Q: The target is a bacterial HIT domain-containing protein: MVARFGSVIAFFPKHPASLGHTLVVPVDHVEDVWSLDVATASKLSEATLKVARAVKDAVAPEGLNIIQSNGEAATQTIPHLHIHVLPRWNGDGIGPIWPDDSAEDPGSLERVLERLRSTLHGFS

The starting nanobody, numbered sequentially along the chain, is: QVQLQESGGGLVQAGGSLRLSCAASGTISEFSVWGWYRQAPGKERELVASILVDGIINYADSVKGRFTISRDNAKNTVYLQMNSLKPEDTAVYYCAVDLEPQLVPSEDADYWGQGTQVTVSS

Backbone model:
Amino acid sequence: MVARFGSVIAFFPKHPASLGHTLVVPVDHVEDVWSLDVATASKLSEATLKVARAVKDAVAPEGLNIIQSNGEAATQTIPHLHIHVLPRWNGDGIGPIWPDDSAEDPGSLERVLERLRSTLHGFS
Amino acid sequence: QVQLQESGGGLVQAGGSLRLSCAASGTISEFSVWGWYRQAPGKERELVASILVDGIINYADSVKGRFTISRDNAKNTVYLQMNSLKPEDTAVYYCAVDLEPQLVPSEDADYWGQGTQVTVSS
């Protein structure tokens, strides 16, 4: 156990991807981002920030990823939401996640933008 | 040093119920993860259920809705309530503990029980 922040816990995975790799996890069951309520999201965000700062102090990484994978296509294999605080160094063997190039047609992008704006106006 | 002792196995007819218990001797923290595994003859051992805390519980698809894992920290004990048992649930059931928290226990858990036989007759 690295730390507990009330209803949020932080601990090392059994097989870390890099030195200082830490998981930040709600103790109540939340499967993914689509099941996550605002109160829990806020607690997770605060805990993640504290863990990221502590990891930076402990291992002095050259960079850091904060990763939350939702759904199998994004490599979520465990149906309980967890946030990776992942320290990075040049040459650490962790591969890129971005493709070299991906161009979307402007019409598809405009339709997506309109749909996103419509949906987000529904939130208070 | 931790020792795990399973109990509650036995012979039961299909559709019946059993409750397995696993008691630990020694120090187990509230953030240790408990797992129930099973192994049928000629098959690989599989995770059946695991619990870290009441909100972090996992079940194999084959047992969802029929089995319930629970934990009593005061008694240093984990339970597996098995309802609606089927002949394919016949196996040796093992309790395992990993002392450090994990979302899902791995096959290299820190401590293992000796196993208890569950036999479901048709």

All structures and outcomes here are computed, with no binding measurements behind them.

What do F31Y in CDR1 and N58I in CDR2 do?

A: Their predicted effect is positive, and this variant becomes the parent sequence. Asn58 only grazes the target's Ile78, whereas Ile58 lies against Ile78, Pro79 and His80, a largely nonpolar patch that plausibly suits it. Tyr31 keeps the phenylalanine's contact with target Met1 but loses Arg4 and Ile9. Neither change can be credited alone.

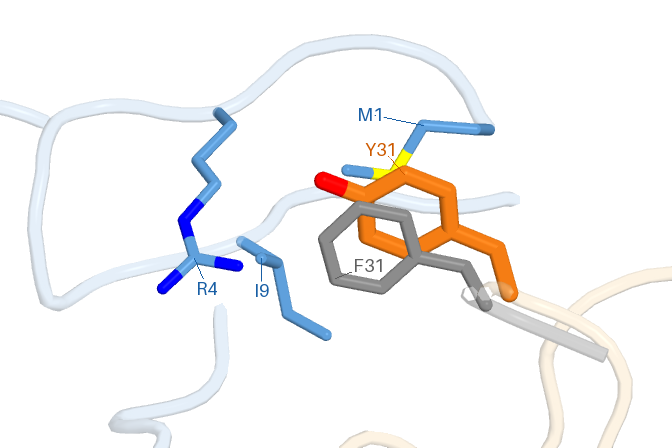
F31Y near target Met1, Arg4 and Ile9, with the old side chain gray, the new one orange and target residues blue. Here and below, any dashes link polar atoms that lie close in one sampled model; some don't hold up in repeat predictions, and the text doesn't count them.

Q: What about E100W and A109W in CDR3?

A: The pair is predicted to be strongly deleterious. In the parent sequence, Glu100 hydrogen-bonds to the backbone of target Met1, and Ala109 sits at the fringe of target Lys14. With two bulky tryptophans there, the model finds no reliable binding arrangement, so their contacts cannot be described.

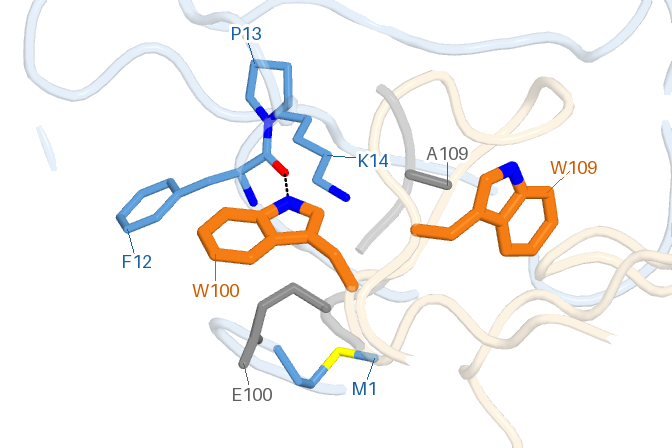
E100W and A109W with target Met1, Phe12, Pro13 and Lys14.

Q: And V53L with V104E?

A: The predicted effect is strongly negative. The binder's residue 53 moves from target Val27 to Ile9 and Phe11, while its Ile56 loses Val27 and His80. Glu104 presses against target Ile78, which the valine only brushes. A charge beside that hydrocarbon side chain may be costly, though either change could be responsible.

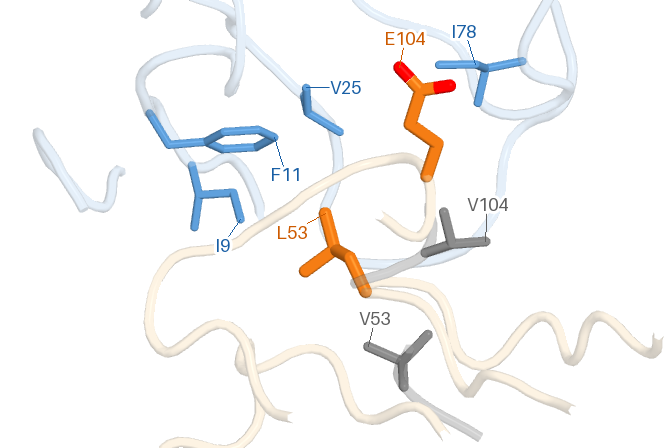
V53L and V104E with target Ile9, Phe11, Val25 and Ile78, the old binder superimposed on the new pose.

Q: How do Y31N and I58L fare?

A: They are predicted to be strongly deleterious. The small Asn31 hardly reaches target Met1, and the binder's Glu100 loses its hydrogen bond there. Leu58 retains target Pro79 and His80 but not Ile78. Both the lost ring and the altered branching may loosen the fit.

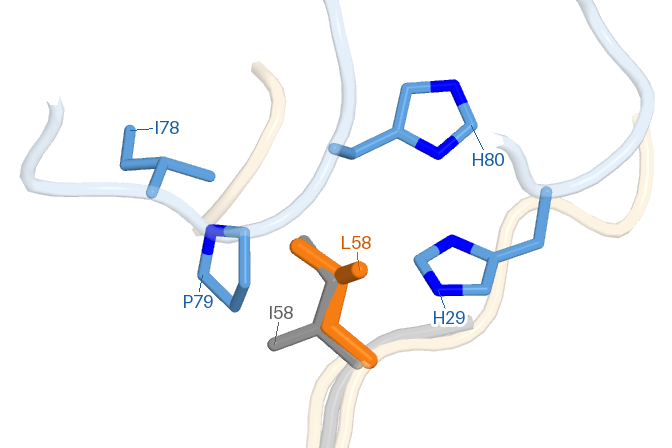
I58L with target His29, Ile78, Pro79 and His80.

Q: What happens with Y31Q and G55W?

A: The predicted effect is negative. Like asparagine, Gln31 makes little contact with target Met1, and the Glu100 hydrogen bond again disappears. In CDR2, Trp55 reaches target Arg4 and Val27, where glycine makes only glancing contact, but the binder's Val53 loses Val27. The tryptophan may be displacing a neighbor's contact.

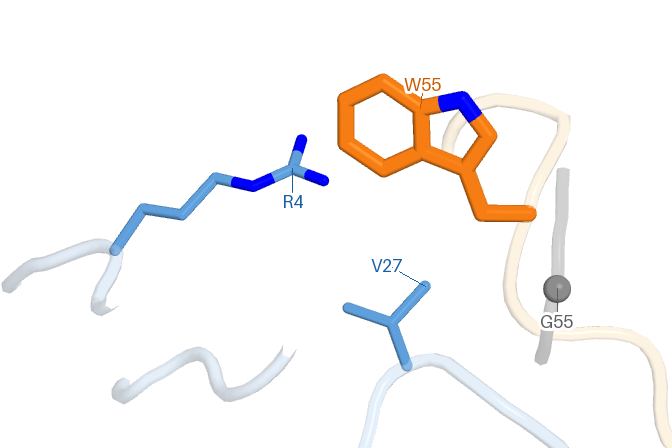
G55W with target Arg4 and Val27.

Q: Suppose the changes are I56F and Q102R.

A: That variant is predicted to be deleterious. Phe56 keeps the isoleucine's contacts with target Ile9, Val27 and His80, adding Val25 and a backbone hydrogen bond to Val27. Gln102, however, bonds to the backbones of target Phe12 and Lys14, and arginine keeps only the Phe12 bond. Placing a positive charge beside Lys14 may outweigh the added packing.

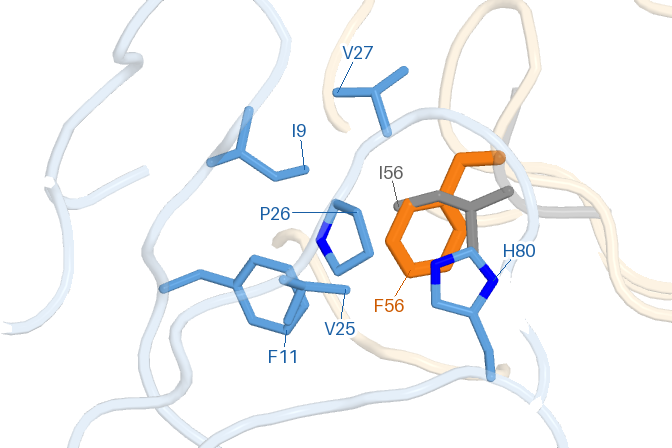
I56F with target Ile9, Phe11, Val25, Pro26, Val27 and His80.

Q: What about V53L with G55S?

A: The predicted effect is positive, and both changes enter the parent sequence. The longer Leu53 keeps target Val27 and also reaches Ile9, extending a hydrophobic contact. Ser55 rests against Val27 and hydrogen-bonds to its backbone. Since leucine is acceptable here, suspicion for the earlier V53L and V104E result shifts toward the glutamate.

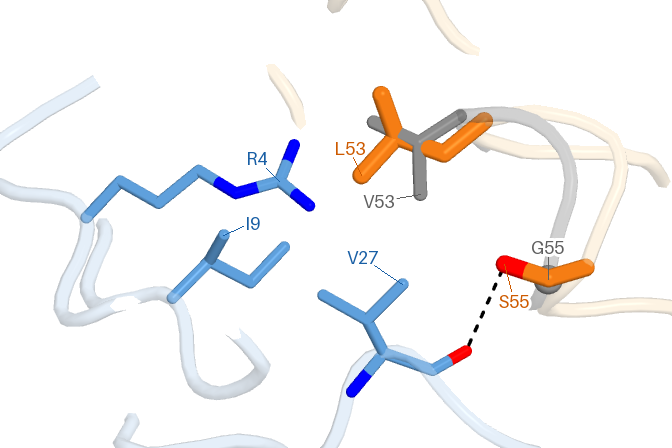
G55S and V53L with target Arg4, Ile9 and Val27.

Q: How does S32A combine with V104E?

A: Together they are predicted to be deleterious. The binder's residue 32, in CDR1, has no lasting target contact either way. Glu104 touches target Ile78 as valine does, but the binder's Gln102 loses its bond to Phe12 and its contact with Pro13. Both glutamate variants do poorly, suggesting that Ile78 prefers an uncharged partner.

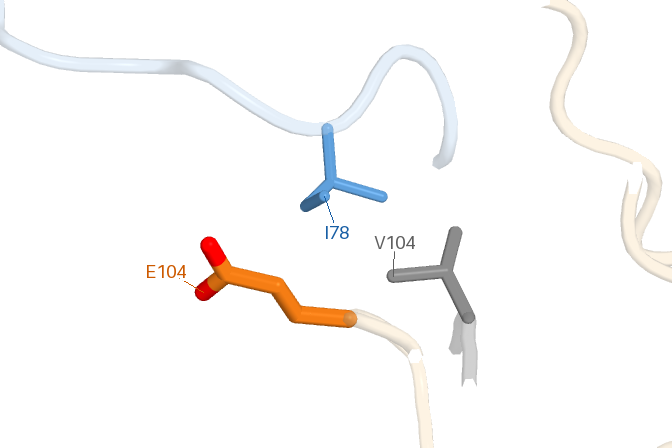
V104E with target Ile78.

Q: And L52M with D108H?

A: Their predicted effect is negative. In CDR2, Met52 gains target Phe11, where leucine only skims Ile9, but neighboring Leu53 loses Ile9. In CDR3, His108 preserves the backbone hydrogen bond to target Lys14 but drops the aspartate's bond to His15. Removing a negative charge near the lysine may also matter.

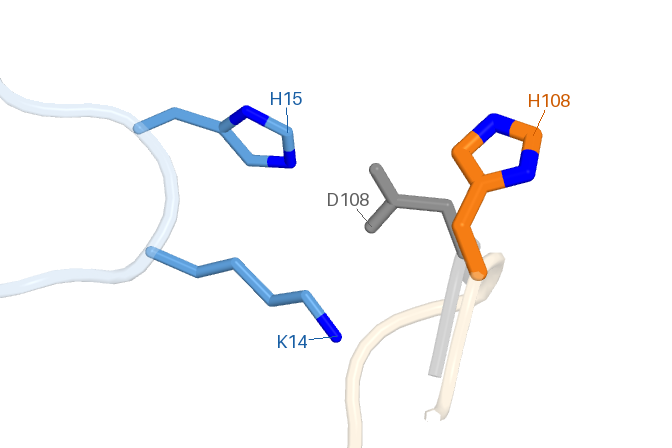
D108H with target Lys14 and His15.

Q: What do S32A and S106G do?

A: They are predicted to be neutral, so the parent sequence stays. Ala32 remains clear of the target, and Gly106 gives up only a marginal contact with target Lys14. Neither serine seems to contribute much, which further implicates V104E in its pairing with S32A.

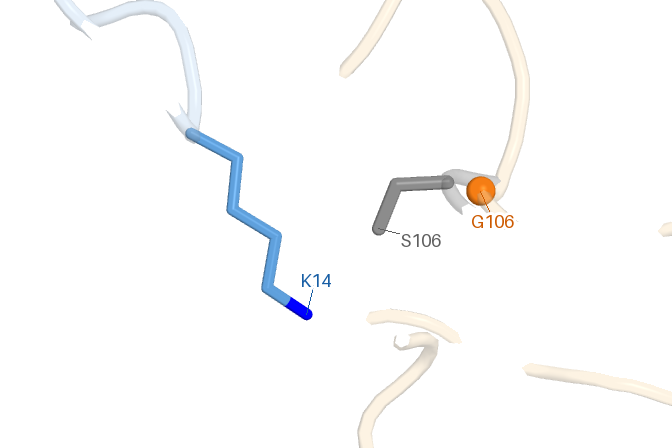
S106G with target Lys14.

Q: What if S32A comes with P105L?

A: The predicted effect is again negligible. Neither binder position holds a steady target contact before or after. Elsewhere, the binder's Ile58 gains target Ile78, while Ser55 and Leu103 loosen from Val27 and His80, respectively. CDR3 apparently tolerates losing this proline's rigidity.

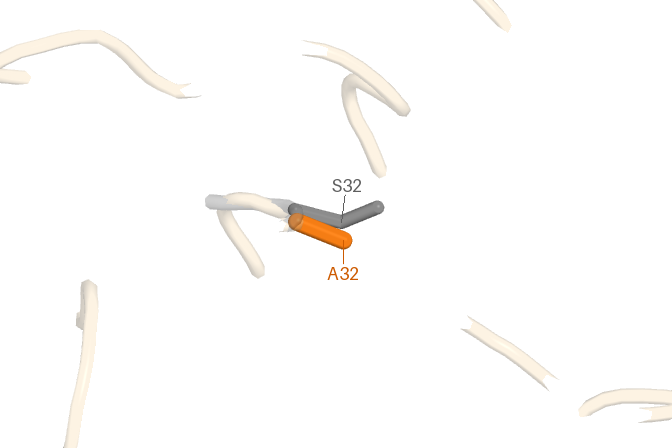
S32A, with no target residue near enough to be drawn.

Q: What comes of D98S and D108G?

A: This CDR3 pair is predicted to be strongly deleterious. Asp98 forms a salt bridge with target Lys14, which serine cannot replace. Gly108 loses the hydrogen bonds to target Lys14 and His15, and the binder's Gln102 loses both of its backbone partners. The two acids probably help hold the loop around the lysine.

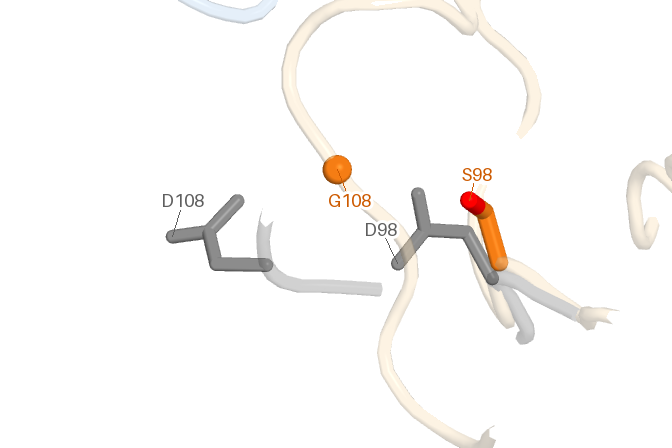
D108G and D98S, with the old binder superimposed on the new pose and no target residue near enough to be drawn.

Q: How about Q102W and L103V?

A: The predicted effect is strongly negative. Trp102 gives up the glutamine's hydrogen bonds and only grazes target Phe11 and Lys14. Leu103 fills a pocket lined by target Phe11, Val25, Ile78, His80 and His82, whereas the shorter valine reaches just Phe11 and His82. Polar anchoring and hydrophobic filling are lost together, so their shares are unclear.

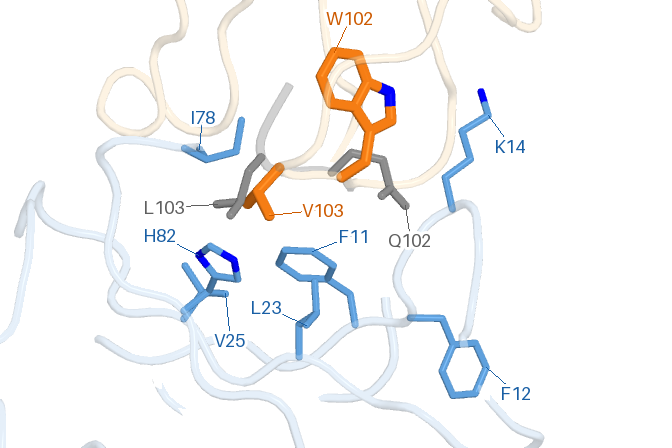
L103V and Q102W with target Phe11, Phe12, Lys14, Leu23, Val25, Ile78 and His82.

Q: And L53G with I58N?

A: These are predicted to be strongly deleterious. Without a side chain, Gly53 abandons target Ile9 and Val27, and the binder's Ser55 also lets go of Val27. Asn58 scarcely meets target Pro79, against which isoleucine sits. A new salt bridge from binder Glu30 to target Arg4 apparently cannot make up for the lost hydrophobic contact.

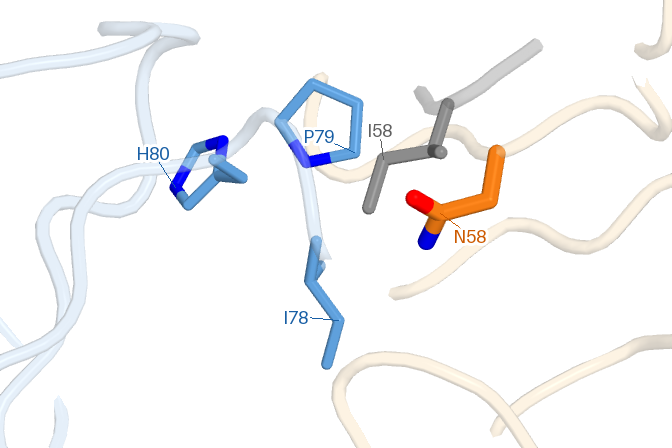
I58N with target Ile78, Pro79 and His80.

Q: What do D98W and D110Q do?

A: Their predicted effect is strongly negative. Both CDR3 aspartates form salt bridges with target Lys14, and neither replacement stays in contact with the target. The binder's Gln102 also loses its bond to target Phe12. Neither bulk nor a neutral amide seems to stand in for the charges.

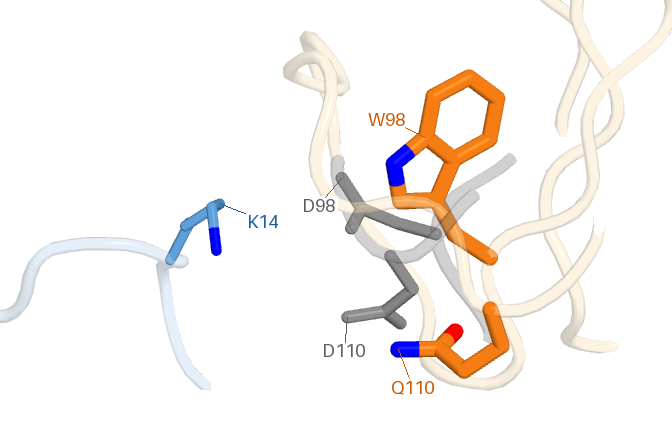
D98W and D110Q with target Lys14.

Q: What about D98T with S106G?

A: The variant is predicted to be deleterious. Thr98 loses the salt bridge to target Lys14, and the binder's Gln102 slips from Phe12 and Pro13. Gly106, like the serine, is only marginally near Lys14. Because S106G is tolerated alongside S32A, the loss of Asp98 is the likely cause.

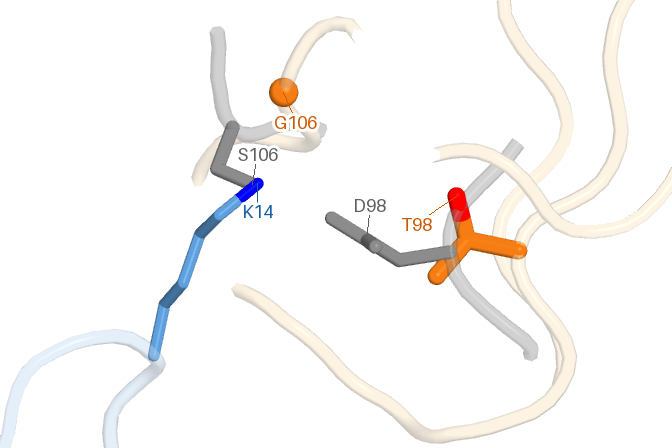
D98T and S106G with target Lys14.

Q: And S55G with S106G?

A: They are predicted to be neutral, leaving the parent sequence in place. Gly55 trades the serine's contacts with target Val27 for a backbone hydrogen bond to His29, and Gly106 drifts away from Lys14. Ser55 thus looks dispensable, hinting that V53L supplies much of the gain from their earlier pairing.

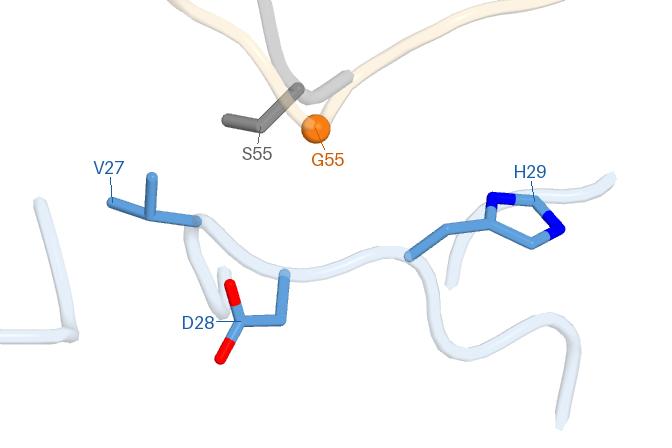
S55G with target Val27, Asp28 and His29.

Q: Which design comes out best overall?

A: The one carrying F31Y, V53L, G55S and N58I. It is predicted to be far better than the start, with a confidently modelled interface: QVQLQESGGGLVQAGGSLRLSCAASGTISEYSVWGWYRQAPGKERELVASILLDSIIIYADSVKGRFTISRDNAKNTVYLQMNSLKPEDTAVYYCAVDLEPQLVPSEDADYWGQGTQVTVSS

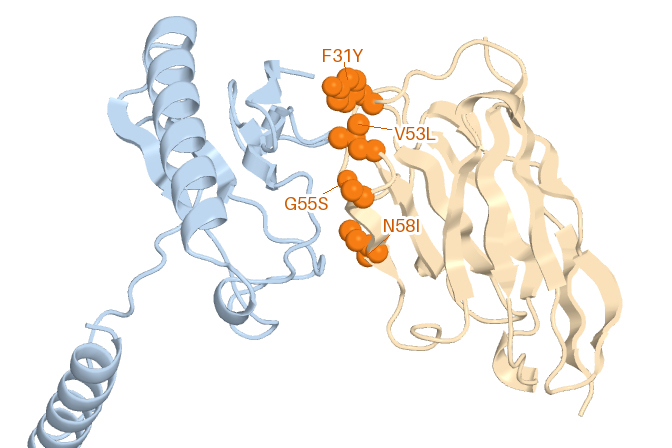
The final complex, with the target pale blue, the binder pale orange and side chains that differ from the start as orange spheres.

Q: What does this target want from a binder?

A: The predictions favor acidic and hydrogen-bonding groups around target Lys14. Binder Asp98 and Asp110 supply salt bridges, Asp108 bonds to Lys14 and His15, and Gln102 bonds to the Phe12 and Lys14 backbones. The evidence is clearest for Asp98.

They also favor well-fitted hydrophobic side chains: Leu103 in the pocket around target Phe11 and His82, Val104 against Ile78, Leu53 across Ile9 and Val27, Ile56 on Val27 and His80, and Ile58 on Pro79. At target Met1, the favored design offers Glu100, Pro101 and the ring of Tyr31, which in the final model also hydrogen-bonds to Arg4.

Binder positions 32, 105 and 106 tolerate the changes tried, and 55 accepts serine or glycine. The predictions argue against removing the acids near Lys14, putting glutamate at 104, shrinking 53 or 103, using amides at 31, or introducing tryptophan at the sites tried. Since the changes come in pairs, these preferences for individual positions remain inferences.